Nanobody replacements against a bacterial head-tail adaptor protein, mutant by mutant

The target is a head-tail adaptor protein from bacteria.

Target sequence: MALAAGTLRETVLIEQQQETRNALGETTVAWVPFATRRASVESISYQEQERRKQIGGTGTFVVRCRFVDGITGKMRVKWSSRSDRLLYIASVVERGHRDEHELTCDEKAT
Starting nanobody (the first incumbent): DVQLVESGGGSVQAGGSLRLSCAASGRTSSIDTMAWFRQAPGKEREFVVAILWDDGGASYADSVKGRFTISVDNAKDTVYLQMNSLKPEDTAVYYCAANATGYVPEEYFDYWGLGTQVTVSS

The predicted pose of the binder on its target:
Amino acid sequence: MALAAGTLRETVLIEQQQETRNALGETTVAWVPFATRRASVESISYQEQERRKQIGGTGTFVVRCRFVDGITGKMRVKWSSRSDRLLYIASVVERGHRDEHELTCDEKAT
Amino acid sequence: DVQLVESGGGSVQAGGSLRLSCAASGRTSSIDTMAWFRQAPGKEREFVVAILWDDGGASYADSVKGRFTISVDNAKDTVYLQMNSLKPEDTAVYYCAANATGYVPEEYFDYWGLGTQVTVSS
């Protein structure tokens, strides 16, 4: 089952980490674009956030978008339609048969 | 399948503005994402902005956010890049690119324009 188009109201840019070397030969990490998608972005309720903390879990937002091959938990979501807020992916769940992703995200980098 | 033609490049002083256009023709209904990339002399080509073809949702590189604005006119199958507050660091060849997938690394773009030069003098 695919997400209905009308529920995907946000624009997101999924970014991945890329290691580069600066002029001093030091390894640096930059965030570079991976994919752009329409998505839904929903906050996780405070009660659910507290429940997750008690078992070592995290997550303040759920991002849903159509399936994107290659998304990993090392990536982040730039919420382009909401002032480029950054949501760091904590877990990636595939829903349906390659229909959609459900990304649990934190607004704080780890 | 899809042909992209850029225009609007040129020379301006720092602080100035330019508007680039990218006209698409051919099987434009297959396009998912359009993007602008740029390449300065001696540097790797870098992402500038991507736009979703169908409805104009856009995502900008941090270095241009607030200064550049992209839009799509689906009636004319054309994407515009308004570049304001230009800096010498913006000097580059600007390339328009398109793909059917929404992936953004340059290797996922199947269709490219020939590029248009933008030069910003201090």

Every structure and every verdict on binding below is a computer prediction, not a laboratory measurement.

1. The first mutant carries two replacements: S to H at position 59 in CDR2, and P to F at position 105 in CDR3. Predicted affinity decreases sharply, so the incumbent stays. In the incumbent, binder S59 rests against target L13 and hydrogen-bonds to target S80, while binder P105 sits against target F34. With the replacements, the model settles on no reliable placement, so the new contacts can't be read. Both new side chains are much bulkier than the old ones, and crowding is a plausible reason, though the pair can't be separated.

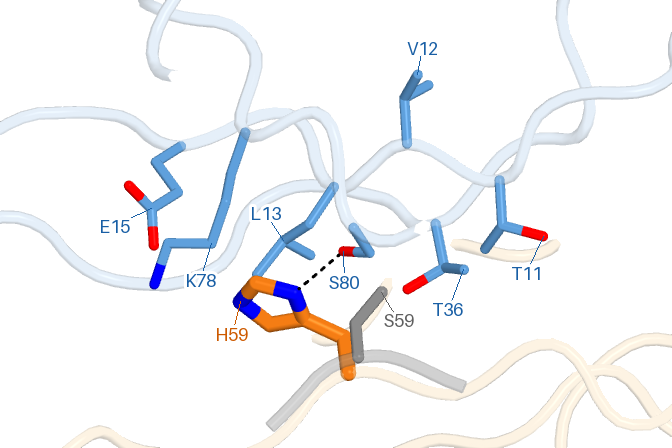
Close-up of S59H, with the old side chain in gray, the new one in orange and target residues including L13, T36 and S80 in blue. Only one of the repeated predictions is pictured each time, with dashes for its possible hydrogen bonds; the description keeps to bonds found in a majority of the models.

2. Next come L to V at position 52 in CDR2 and Y to K at position 103 in CDR3. This mutant comes out far ahead in the prediction and becomes the incumbent, so V52 and K103 carry forward. Binder L52 lies against target R38; V52 lies against target T36 instead. K103 keeps what Y103 had, contact with target F34 and V68 and a side-chain hydrogen bond to the backbone of D69, and also packs against D69. Elsewhere, binder D32 and D54 gain salt bridges with target R66, and the backbone of binder D55 hydrogen-bonds to R38. Some contacts go: T33 with T36, S59 with S80, and the backbone of T101 with R37. A positive lysine beside the acidic D69 probably suits this spot, but the gain belongs to the pair.

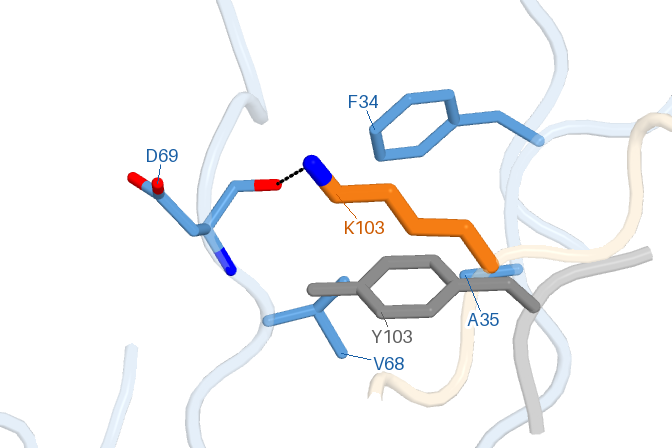
Close-up of Y103K, with target residues F34, A35, V68 and D69.

3. This mutant has A to Y at position 58 in CDR2 and T to W at position 101 in CDR3. The modelled interaction gets much weaker, and the incumbent stands. Before the change, binder A58 makes only light contact with target T11 and T36, and binder T101 only grazes R37 and V68. Afterwards neither aromatic side chain has a trustworthy position. Two small residues at close quarters have become two large ones, so a clash is likely, but the model can't show it.

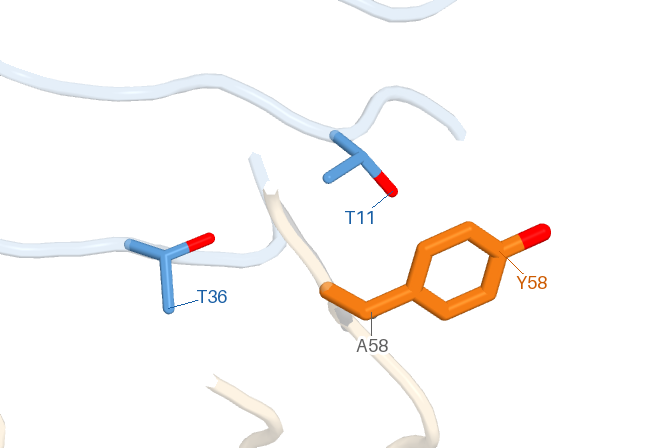
Close-up of A58Y, with target residues T11 and T36.

4. Two neighbouring CDR2 glycines change here: G to A at position 56 and G to Q at position 57. Predicted binding is greatly reduced, and neither replacement is kept. In the incumbent, G56 lightly touches target R38, and G57 lightly touches T11, T36 and R38. The mutant has no dependable pose to compare. Glycine gives a loop unusual freedom, and losing it twice may disturb the loop's shape.

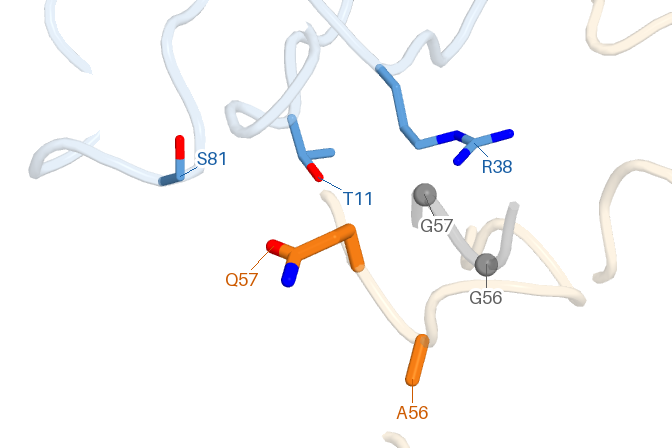
Close-up of G56A and G57Q, with target residues T11, R38 and S81.

5. Position 56 changes again, G to E, together with V to I at position 104 in CDR3. Predicted affinity rises, a plain gain, and the mutant becomes the incumbent with E56 and I104 on board. E56 makes no lasting contact with the target. Binder V104 packs against target P33, F34 and A35 and pairs backbone to backbone with F34; I104 keeps all of that and adds T36. The salt bridge between binder D54 and target R66 disappears, as does K103's contact with V68. The extra hydrophobic contact from isoleucine is the likelier source of the gain, though E56 was never tested alone.

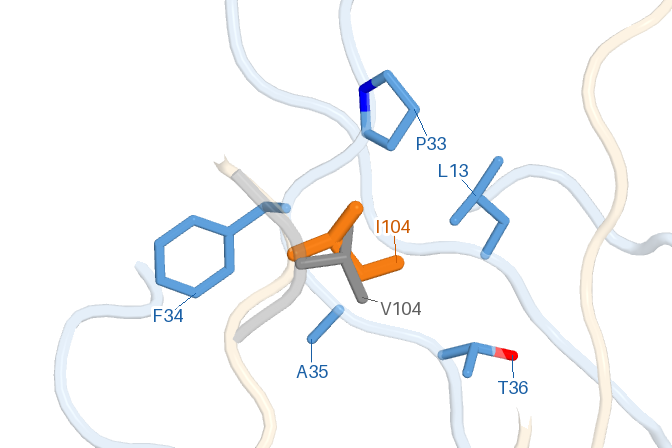
Close-up of V104I, with target residues L13, P33, F34, A35 and T36.

6. Both replacements in this mutant are in CDR2: A to H at position 50 and E to Y at position 56. It comes out behind in the prediction, and the incumbent remains. Binder A50 only brushes target T36, whereas H50 packs against T36 and hydrogen-bonds to it. Y56, like E56, finds no stable partner on the target. The salt bridge between binder D62 and target K78 is lost, which may outweigh the new contacts at T36.

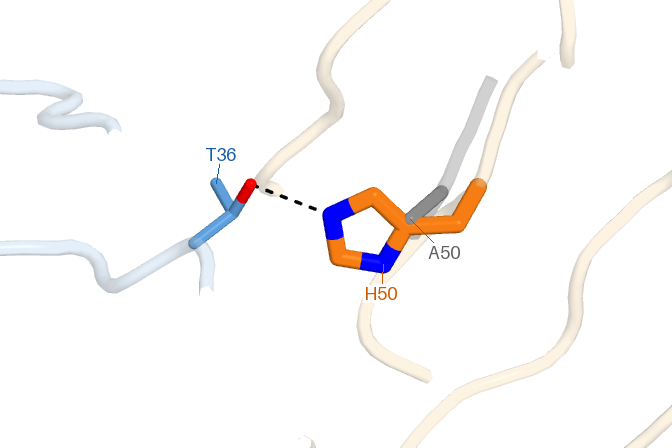
Close-up of A50H, with target residue T36.

7. Position 50 is tried again, A to P, alongside G to R at position 57. Predicted affinity falls steeply, and the incumbent holds. P50 packs against target T36, and R57 packs against T11. Binder S59 also regains a hydrogen bond to S80, and K103 regains contact with V68. Against these additions, R57 lies close to target R38, and two positive charges repel, which may be part of the cost.

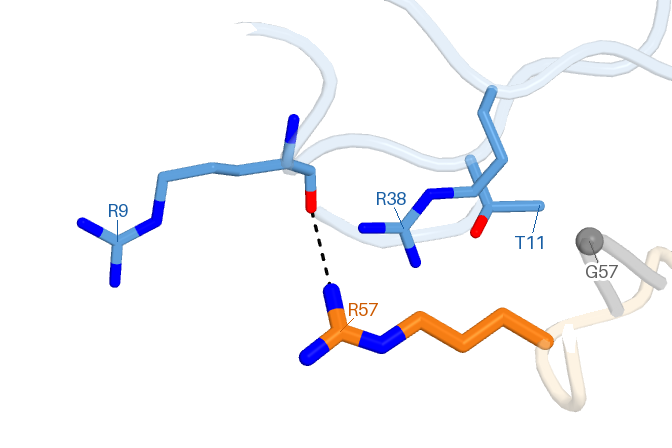
Close-up of G57R, with target residues R9, T11 and R38.

8. Two CDR3 positions change: T to D at position 101 and P to H at position 105. The modelled interaction becomes far weaker, so nothing carries forward. D101 keeps a light touch on target V68 but loses the one on R37. P105 packs against target F34, while H105 only grazes P33. Other contacts go too: binder F47 with P33, K103's packing on D69, and I104's packing on F34. A polar histidine is probably a poor substitute for proline on this hydrophobic patch.

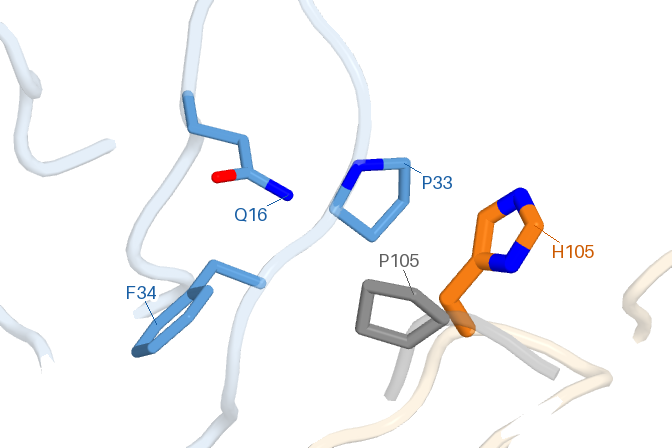
Close-up of P105H, with target residues Q16, P33 and F34.

9. Here D becomes Y at position 32 in CDR1, and V becomes S at position 52. Predicted binding is heavily reduced, and the incumbent stays. Binder D32 forms salt bridges with target R37 and R66. Y32 instead packs against and hydrogen-bonds to R37, and its side chain hydrogen-bonds to the backbone of F67. V52 packs against T36; S52 hydrogen-bonds to the backbone of T36 and to R37. Binder D54 and D55 both gain salt bridges with R37, and D55's side chain bonds to the backbone of R38. The contact list is longer, yet the result is worse; the loss of D32's negative charge between two arginines is one possible reason.

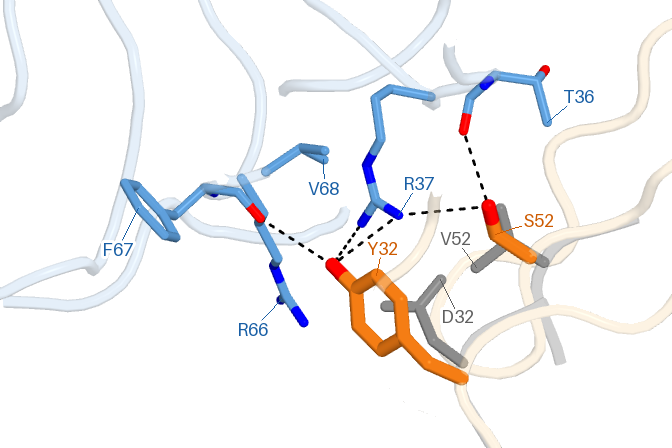
Close-up of D32Y and V52S, with target residues including T36, R37, R66 and F67.

10. This mutant pairs D to E at position 32 with A to H at position 50. It lands far behind in the prediction, and the incumbent is unchanged. E32 keeps the salt bridges with target R37 and R66, and H50 again packs against and hydrogen-bonds to T36. K103 regains V68, but binder F47 loses P33 and D62 loses its salt bridge with K78. Those losses fit the direction of the result, but the contacts don't account for its size.

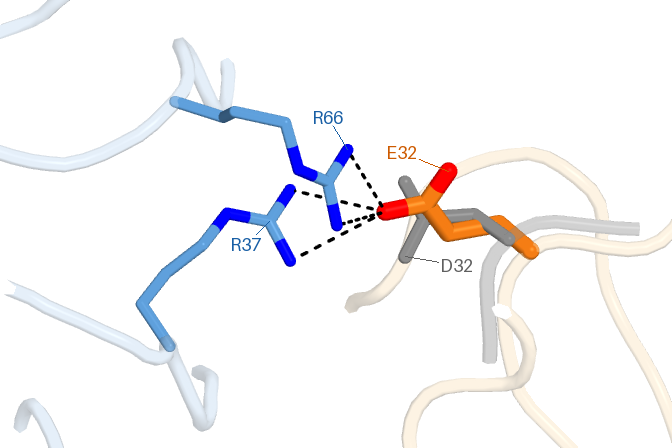
Close-up of D32E, with target residues R37 and R66.

11. Now G to S at position 57 joins I to V at position 104, which restores the starting residue there. Predicted affinity drops a long way, and I104 remains in the incumbent. S57 packs against target R38, where G57 made only light contacts. V104 keeps P33, F34, A35 and the backbone pairing with F34 but gives up T36, while K103 regains V68. The smaller valine covers less hydrophobic surface, which may contribute, though S57 could matter as much.

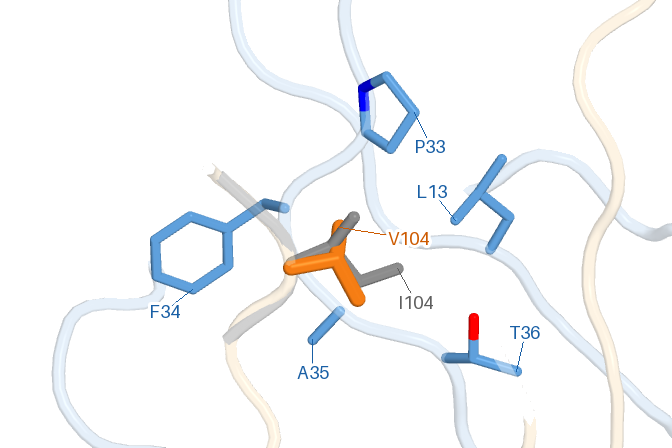
Close-up of I104V, with target residues L13, P33, F34, A35 and T36.

12. I to V at position 104 returns, this time with D to Y at position 32. The modelled interaction is again much weaker, and the incumbent survives. The mutant has no reliable pose, so neither Y32 nor V104 can be assigned contacts. What is at stake is D32's pair of salt bridges and I104's packing on target T36, but the model doesn't show which matters more.

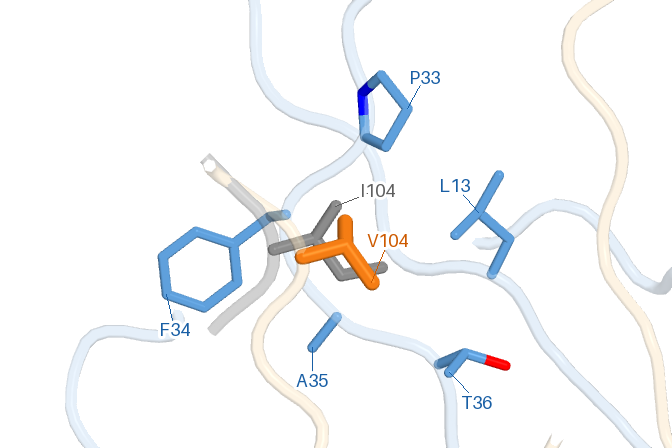
Close-up of I104V in the mutant that also carries D32Y, with target residues L13, P33, F34, A35 and T36.

13. Two CDR2 replacements follow: V to P at position 52 and S to R at position 59. Predicted binding is reduced, though less drastically than in the previous mutant, and the incumbent stays. P52 still packs against target T36. S59 packs against L13 and hydrogen-bonds to T36; R59 packs against both but loses that hydrogen bond. The backbone of binder G57 gains one to T36. Meanwhile F47 loses P33, and two salt bridges vanish, D62 with K78 and K65 with D84. Losing those charge pairs is a reasonable explanation for the fall.

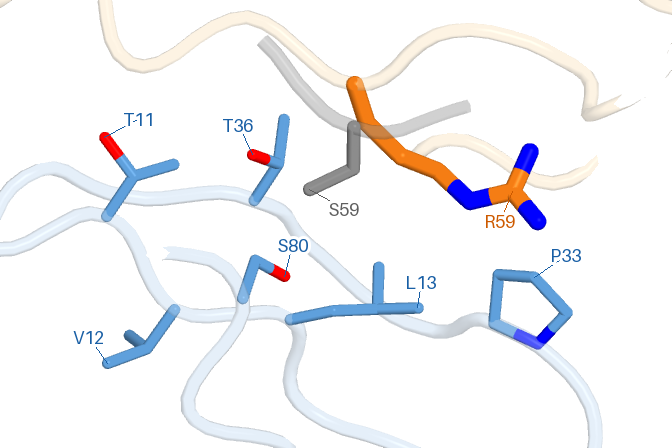
Close-up of S59R, with target residues including L13, T36 and S80.

14. D to E at position 32 comes back, combined with S to N at position 59. Predicted affinity falls far below the incumbent's, which is kept. E32 holds its salt bridge with target R37 but not the one with R66. N59 keeps S59's contacts with L13 and T36 and adds a hydrogen bond to S80. K103 regains V68, while D62 loses K78. Weaker charge pairing may explain some of the drop, as N59 itself loses nothing visible.

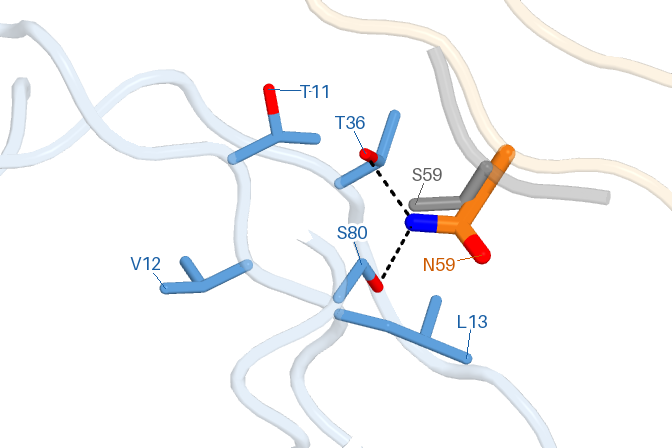
Close-up of S59N, with target residues including L13, T36 and S80.

15. A to H at position 58 is paired with T to S at position 101. Predicted binding is essentially unchanged, so the incumbent is retained. H58 makes the same light contacts with target T11 and T36 as A58 did. S101 still grazes V68 but no longer R37. Neither position contributes much contact before or after, which fits the flat result.

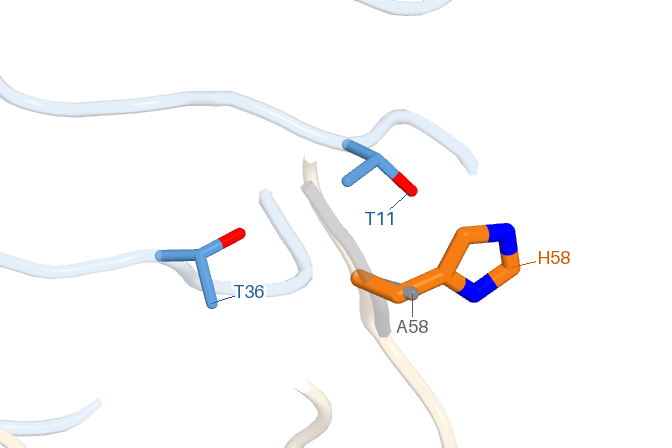
Close-up of A58H, with target residues T11 and T36.

16. The last mutant has D to Q at position 55 in CDR2 and K to N at position 103. Predicted affinity stays about level, and neither replacement is adopted. Q55 still packs against target R38 but loses the backbone hydrogen bond to it. N103 keeps the side-chain hydrogen bond to the backbone of D69 but gives up packing on F34 and D69. Binder D54 gains a salt bridge with R66, which may offset those losses.

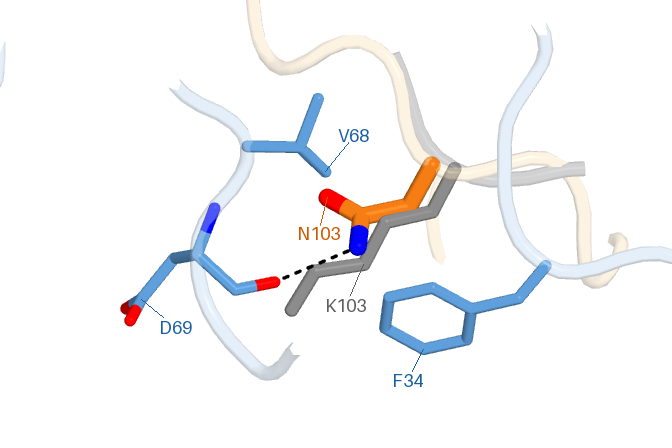
Close-up of K103N, with target residues F34, V68 and D69.

The overall best is therefore the mutant from paragraph 5, with L52V, Y103K, G56E and V104I. Its predicted binding is far stronger than the starting design's.

Final sequence: DVQLVESGGGSVQAGGSLRLSCAASGRTSSIDTMAWFRQAPGKEREFVVAIVWDDEGASYADSVKGRFTISVDNAKDTVYLQMNSLKPEDTAVYYCAANATGKIPEEYFDYWGLGTQVTVSS

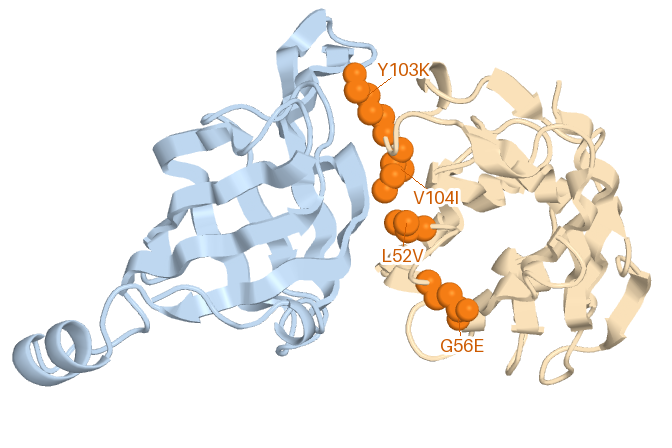
The whole final complex, with the target in pale blue, the binder in pale orange and the side chains that differ from the start as orange spheres.

What does this target want from a binder? The predictions favor a hydrophobic CDR3 tip against P33, F34, A35 and T36: isoleucine at 104, with proline kept at 105. Valine at 104 and phenylalanine or histidine at 105 all appear in losing mutants, each with a partner change. Around the target's R37 and R66, they favor aspartate at 32; tyrosine and even glutamate went with large drops. At 103, lysine arrived with the biggest gain, but asparagine came out level in its pair, so a side chain that can reach the backbone of D69 may be enough.

In CDR2, the predictions favor valine at 52 and a small serine at 59, where histidine, arginine and asparagine all coincided with losses. Keep glycine at 57 and alanine at 50, since every replacement tried there came with a fall. Positions 58 and 101 tolerate modest changes together, but not the two large aromatics. D62 and K65, which pair with target K78 and D84, were never replaced, and keeping them is the cautious choice. Above all, avoid bulk in tight spots and positive charge near R38, and don't judge a mutant by its number of contacts: several gained some and still fell behind. Because replacements came in pairs, each of these lessons is a lead to test singly.